A lysine on a helix of the target, a HIT domain-containing protein from an unclassified Deinococcus, offered a positive charge beside a patch of proline and phenylalanine side chains. Against this site stood an 88-residue helical minibinder. All structures here were computed, and each change's effect was inferred from those predictions, not measured.

Target: MTVRGCVICEKLAVLGTLPASENVWGTEHWAVVHAFDTALEGWLVLLSRTHALSYADLSDDAVQELGLVQKRLTDALRMVVGAQKTYAVTFAEHGDYPHLHVHVIPRMPDQAPEFKGPNIFKLLGVPADQAVSQERRNELAQQLNNHLNPKEQQ

Starting binder: SEARQAMIDALKAIIDEAERGKVKSADDYRRQYDRVRREAEEWRKKGMSPSVEEFTQDILDVIERFERSGGNAKELATALIWVLIAFF

The lysine was the target's K122, which the binder approached with helices 1 and 4, while helix 3 lay near the target's H94–D96 loop. Each round made swaps in the binder's working design, initially the starting sequence, and was compared with it.

Round 1 tried E19S+W82F. E19 had formed a salt bridge with target K122, and W82 had rested on target F91 and P118. Predicted affinity decreased sharply, and no reliable pose emerged. Serine may have been too short to reach the lysine, but the two swaps could not be judged separately.

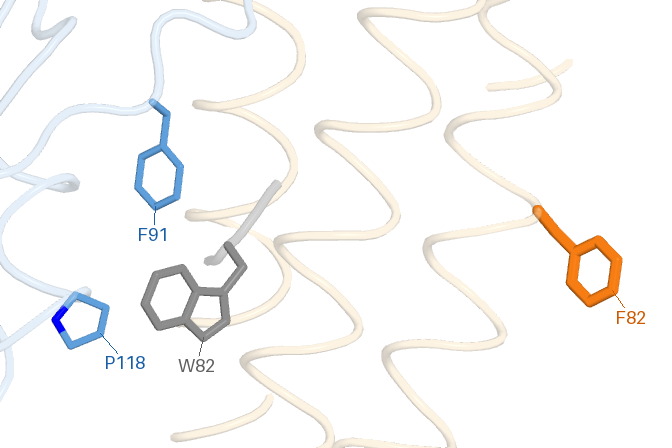
W82F laid onto the earlier pose near target F91 and P118, with the old side chain gray, the new one orange and target residues blue. Dashes in these pictures mark polar contacts in a single prediction; the text counts only contacts that most of the models share.

Round 2 brought I15L+E54I, at residues that had grazed target K122 and E93, respectively. Predicted affinity was essentially unchanged. L15 settled against the lysine and I54 had no lasting target contact. Neither swap was kept.

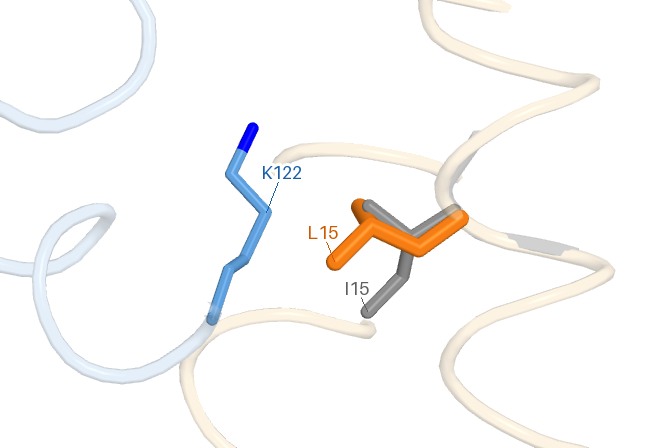
I15L beside target K122.

In round 3, R4D+I85V altered an arginine lying against target Y97 and an isoleucine among target F91, P118 and F121. The modelled interaction held steady. D4 lost the tyrosine, but V85 retained those hydrophobic partners, suggesting that a slightly smaller branched side chain could serve. The working design stayed as it was.

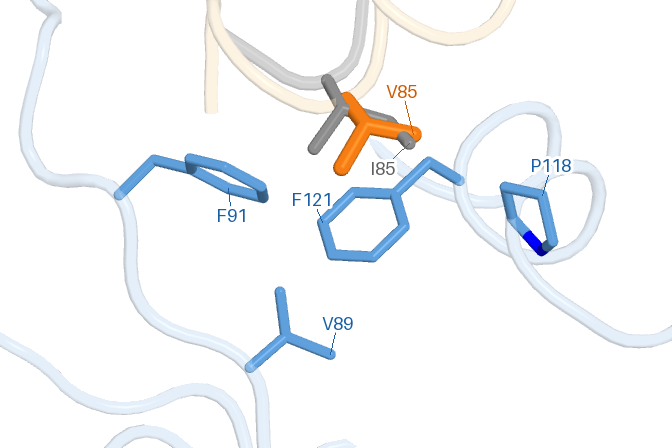
I85V with target V89, F91, P118 and F121.

Round 4 changed the binder's tail with F87Y+F88Q. F87 had brushed target H94. F88 had nestled against target F121, L124 and G125, its backbone hydrogen-bonding to target H101 and H103. Predicted affinity was much lower, and the binder could not be placed with confidence. Polar glutamine plausibly suited that greasy spot poorly, although Y87 may have contributed.

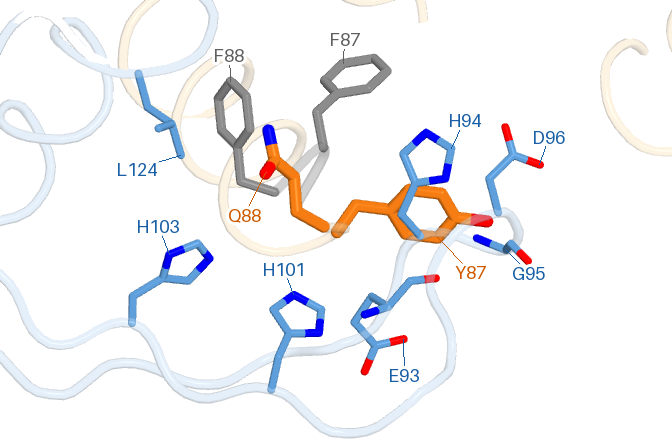
F87Y+F88Q laid onto the earlier pose near target H94, H101, H103 and L124.

K12Y+A86H followed in round 5. K12 had lain along target K122 and hydrogen-bonded to the backbone of target K122, L124 and G125, while A86 had only skimmed target H94. The modelled interaction got far weaker, leaving the pose uncertain. A lysine's amino group can serve several backbone carbonyls at once, which tyrosine probably could not imitate; the bulkier H86 was another suspect.

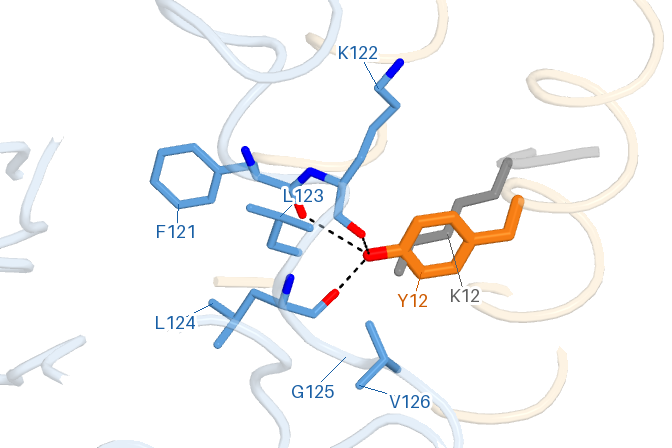
K12Y near target residues F121 through V126.

Round 6 tested Q5D+L84I. Q5 had hydrogen-bonded to the backbone of target G125, and L84 had leaned on target K122. Predicted affinity decreased steeply, with no trustworthy pose. Aspartate is shorter than glutamine and lacks its donor group, while isoleucine branches closer to the backbone than leucine, so either might have spoiled the fit.

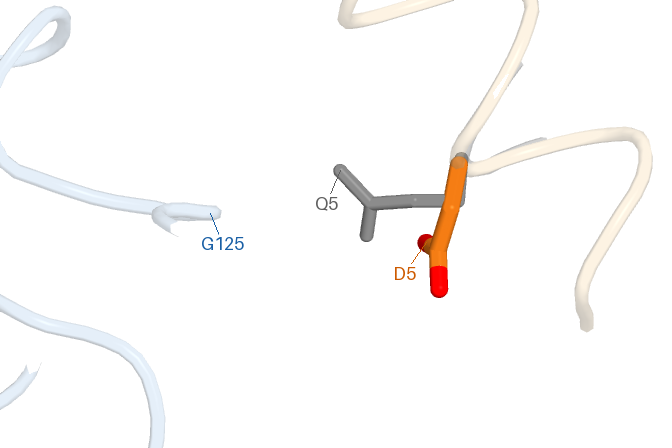
Q5D laid onto the earlier pose beside target G125.

Round 7 combined K12E+F88I, replacing the lysine bonded to the target's backbone and the phenylalanine against target F121, L124 and G125. Predicted affinity was far lower, and no dependable pose was found. Glutamate would likely be repelled by the carbonyls that welcomed lysine, though this round alone could not apportion the loss.

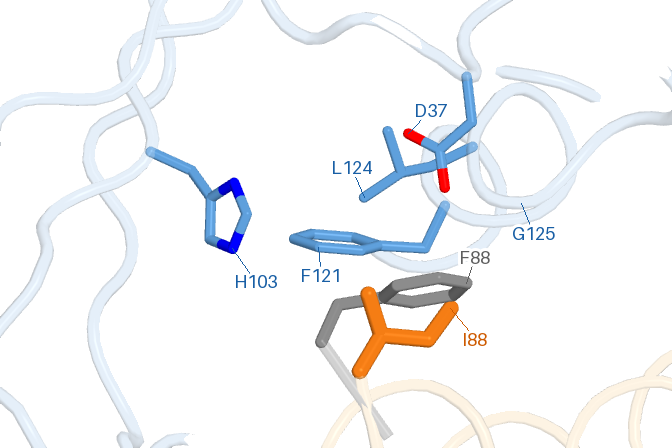
F88I laid onto the earlier pose among target D37, H103, F121, L124 and G125.

In round 8, I81V+F88I paired the same tail swap with one at I81, which had touched target P118 and K122. The modelled interaction was about as strong as before. V81 kept only P118, and I88 still met F121 and L124, without the backbone bonds to the target's histidines. Isoleucine therefore seemed acceptable at 88, pointing to K12E as the likely cause of the previous loss. Neither swap was adopted.

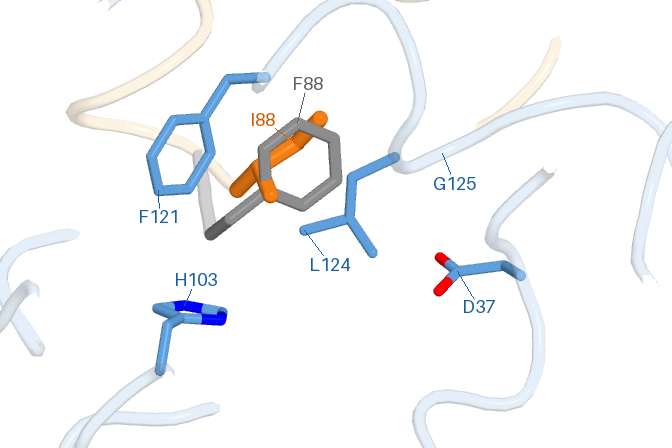
F88I among target D37, H103, F121, L124 and G125.

Round 9 introduced Q32A+W82M. Q32, on helix 2, had made no lasting target contact, whereas W82 had covered target F91 and P118. Predicted affinity increased, and both swaps entered the working design. Neither new residue touched the target consistently, but binder L84 gained contact with target F121, and binder F55 left target H94. Flexible methionine may have let helix 4 settle differently, or alanine may have steadied helix 2; the contacts did not decide the matter.

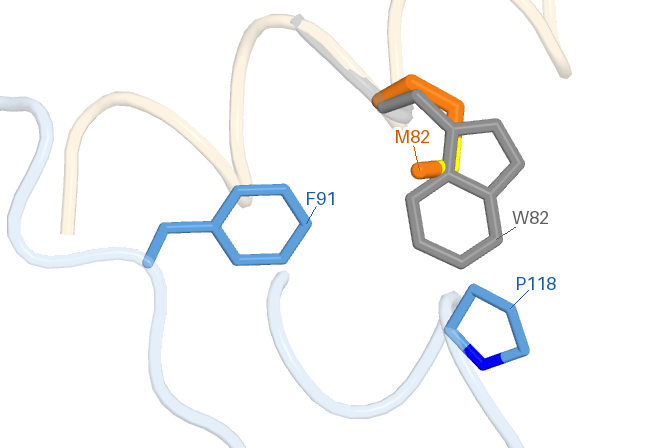
W82M near target F91 and P118.

Round 10 tried I15S+S49Q, at residues lightly touching target K122 and D96, respectively. The modelled interaction got much weaker and its pose became unreliable. Such slight contacts hardly explained this, although serine may have removed hydrophobic support for helix 1.

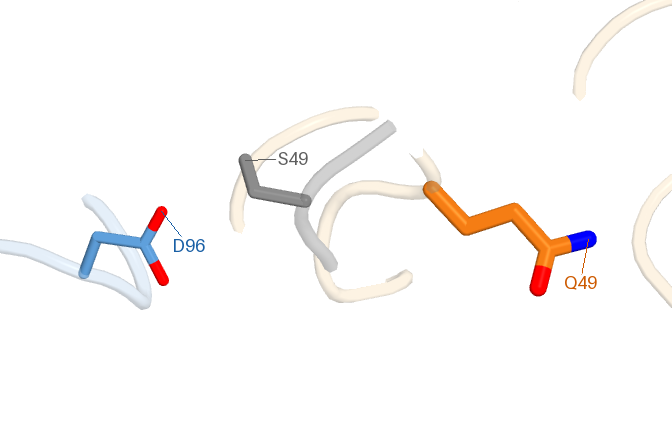
S49Q laid onto the earlier pose near target D96.

Round 11 made E19R+S51N. E19 had paired with target K122, and S51 had touched target G95 and hydrogen-bonded to target D96. Predicted affinity decreased greatly. N51 kept the D96 bond and added one to the G95 backbone, but R19 put a positive charge close to K122, and binder F88 slipped off target F121. Repulsion was a plausible cause, even though binder D16 now formed a salt bridge with the lysine.

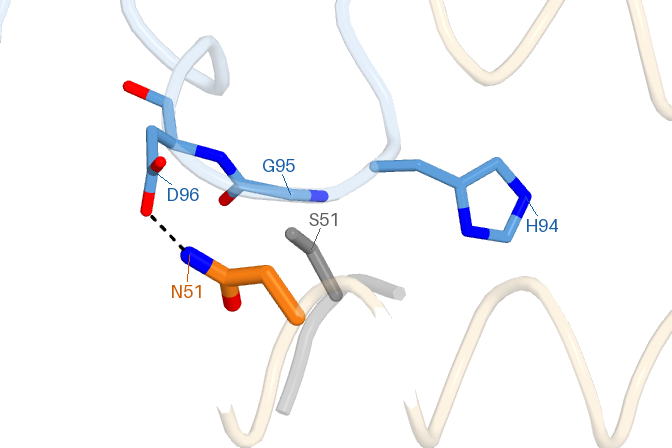
S51N beside target H94, G95 and D96.

In round 12 came D9N+L76F. D9 had grazed target G125 and P127, and L76 had no regular target partner. Predicted affinity stayed about level. N9 merely brushed P127 and F76 remained off the interface, consistent with peripheral roles. The pair was set aside.

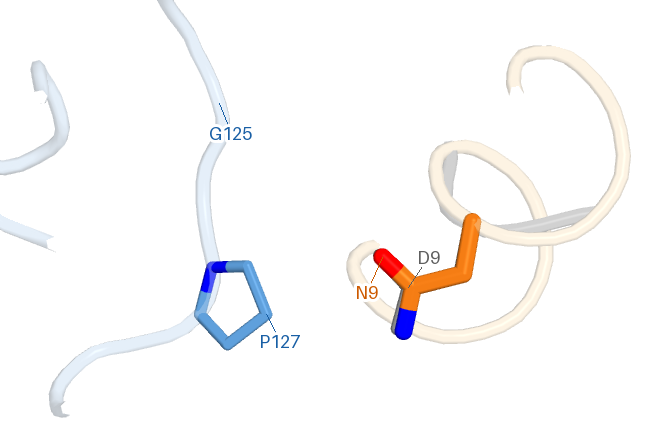
D9N near target G125 and P127.

Round 13 tested E19Q+S69L, changing the glutamate paired with target K122 and a helix 3 serine that made no steady target contact. Predicted affinity was higher, and both swaps were carried forward. Q19 hydrogen-bonded to target N119 and K122, while binder D16 took over the salt bridge and binder L84 replaced I81 against the lysine. A long, neutral amide can both donate and accept hydrogen bonds, which may have suited these neighbours. L69 stayed off the target, but an indirect benefit could not be excluded.

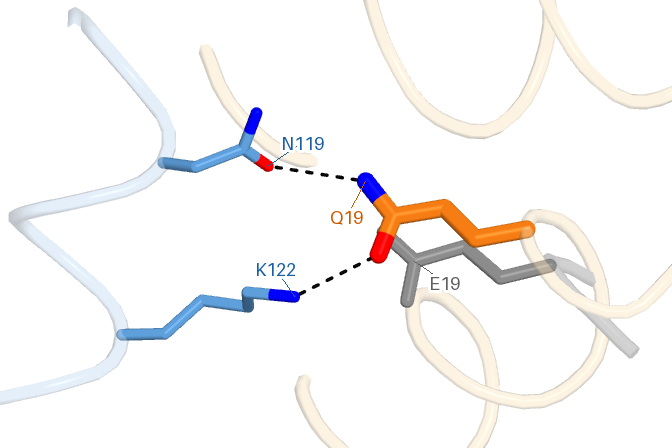
E19Q with target N119 and K122.

S25T+A73S, in round 14, involved a loop serine and a helix 4 alanine, neither in regular contact with the target. Predicted affinity was far lower, with no convincing pose. The interface offered no explanation; the binder's own fold may have been disturbed.

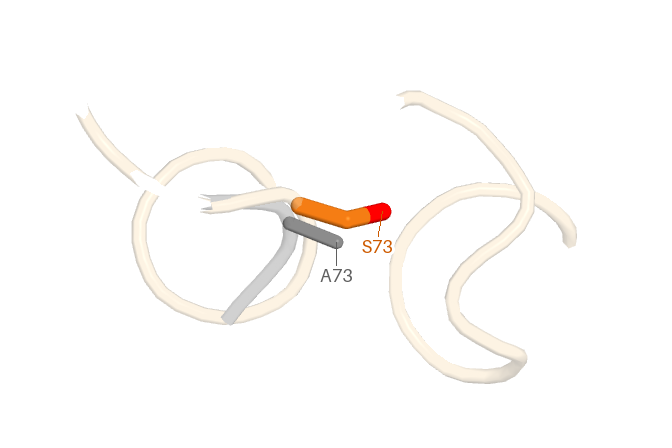
A73S laid onto the earlier pose, with no target residue close enough to draw.

Round 15 tried R4H+K12W. R4 by then only skimmed target D37 and Y97, while K12 still bonded to the backbone of target K122, L124 and G125. The modelled interaction got markedly weaker. H4 made no lasting contact, and W12 lay on target N119, F121 and K122 without the lysine's hydrogen bonds. Binder Q19 also lost its bond to K122. Since position 4 had tolerated aspartate earlier, K12W was the likelier cause, with aromatic packing apparently a poor substitute for those bonds.

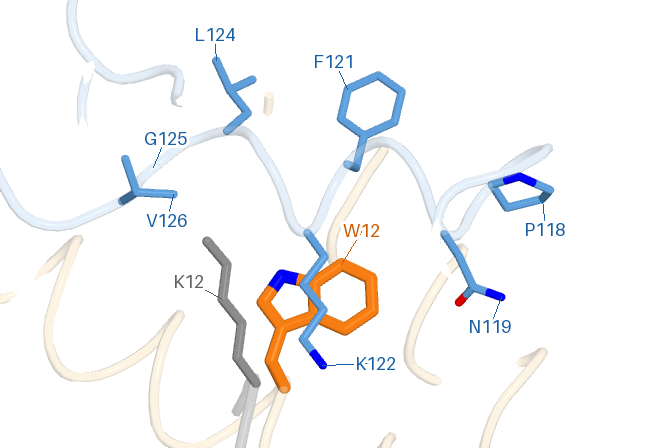
K12W among target P118, N119, F121, K122, L124, G125 and V126.

Round 16 combined I15M+I85A. I15 had brushed target K122, and I85 had sat among target F91, P118 and F121. Predicted affinity decreased substantially. M15 pressed against K122, A85 no longer reached P118, and binder D16 and L84 both lost their hold on the lysine. Alanine may have been too small where valine had sufficed, though methionine could also have displaced its neighbours.

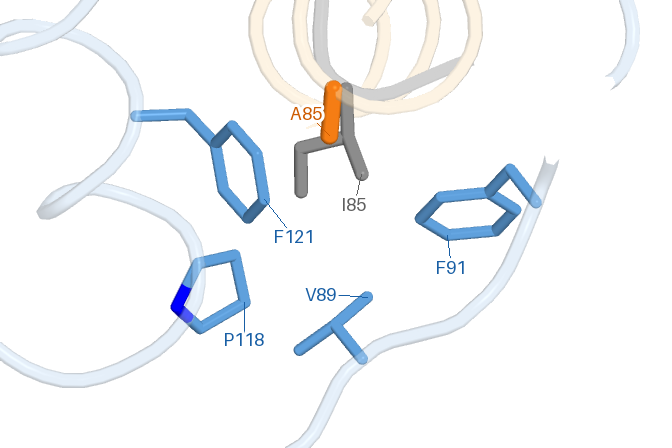
I85A with target V89, F91, P118 and F121.

Round 17 made W43R+T56V, at positions without steady target contacts. The modelled interaction showed no appreciable change. Both new residues also stayed clear of the target, and neither was retained.

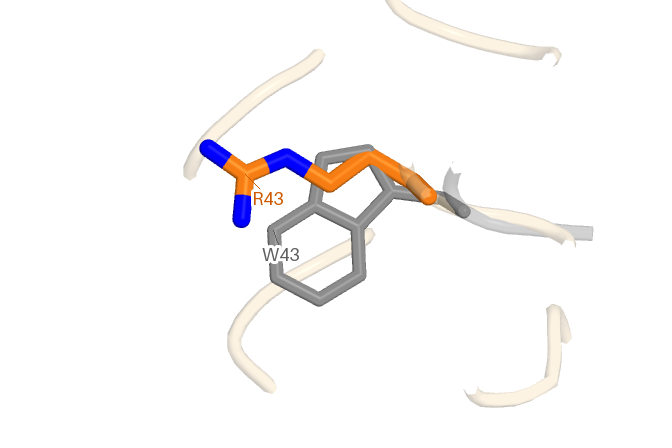
W43R, with no target residue close enough to draw.

The best design was thus the one from round 13, carrying E19Q+Q32A+S69L+W82M. Its predicted affinity was far higher than the starting binder's, and its interface was modelled with confidence.

Final binder: SEARQAMIDALKAIIDEAQRGKVKSADDYRRAYDRVRREAEEWRKKGMSPSVEEFTQDILDVIERFERLGGNAKELATALIMVLIAFF

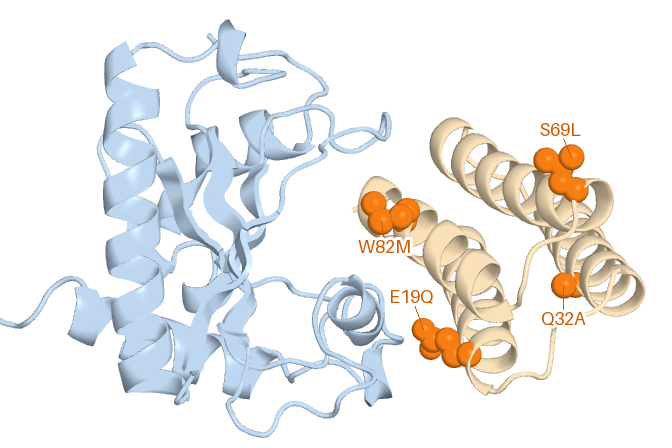
The final complex, with the target pale blue, the binder pale orange and side chains differing from the start as orange spheres.

Because swaps came in pairs, the lessons for single positions remained inferences. Around target K122, the predictions favored a polar network from helix 1: lysine at 12 and glutamine at 5 bonding to the target's backbone, aspartate at 16 pairing with the lysine, and glutamine at 19 reaching both it and target N119. Binder S51 added a hydrogen bond to target D96.

Against target F91, P118, F121 and L124, they favored hydrophobic side chains from helix 4 and the tail: isoleucine or valine at 81 and 85, methionine at 82, leucine at 84, and phenylalanine or isoleucine at 88. They argued for avoiding aromatic or acidic residues at 12, arginine or serine at 19, alanine at 85 and glutamine at 88, and for caution even at positions that never touched the target.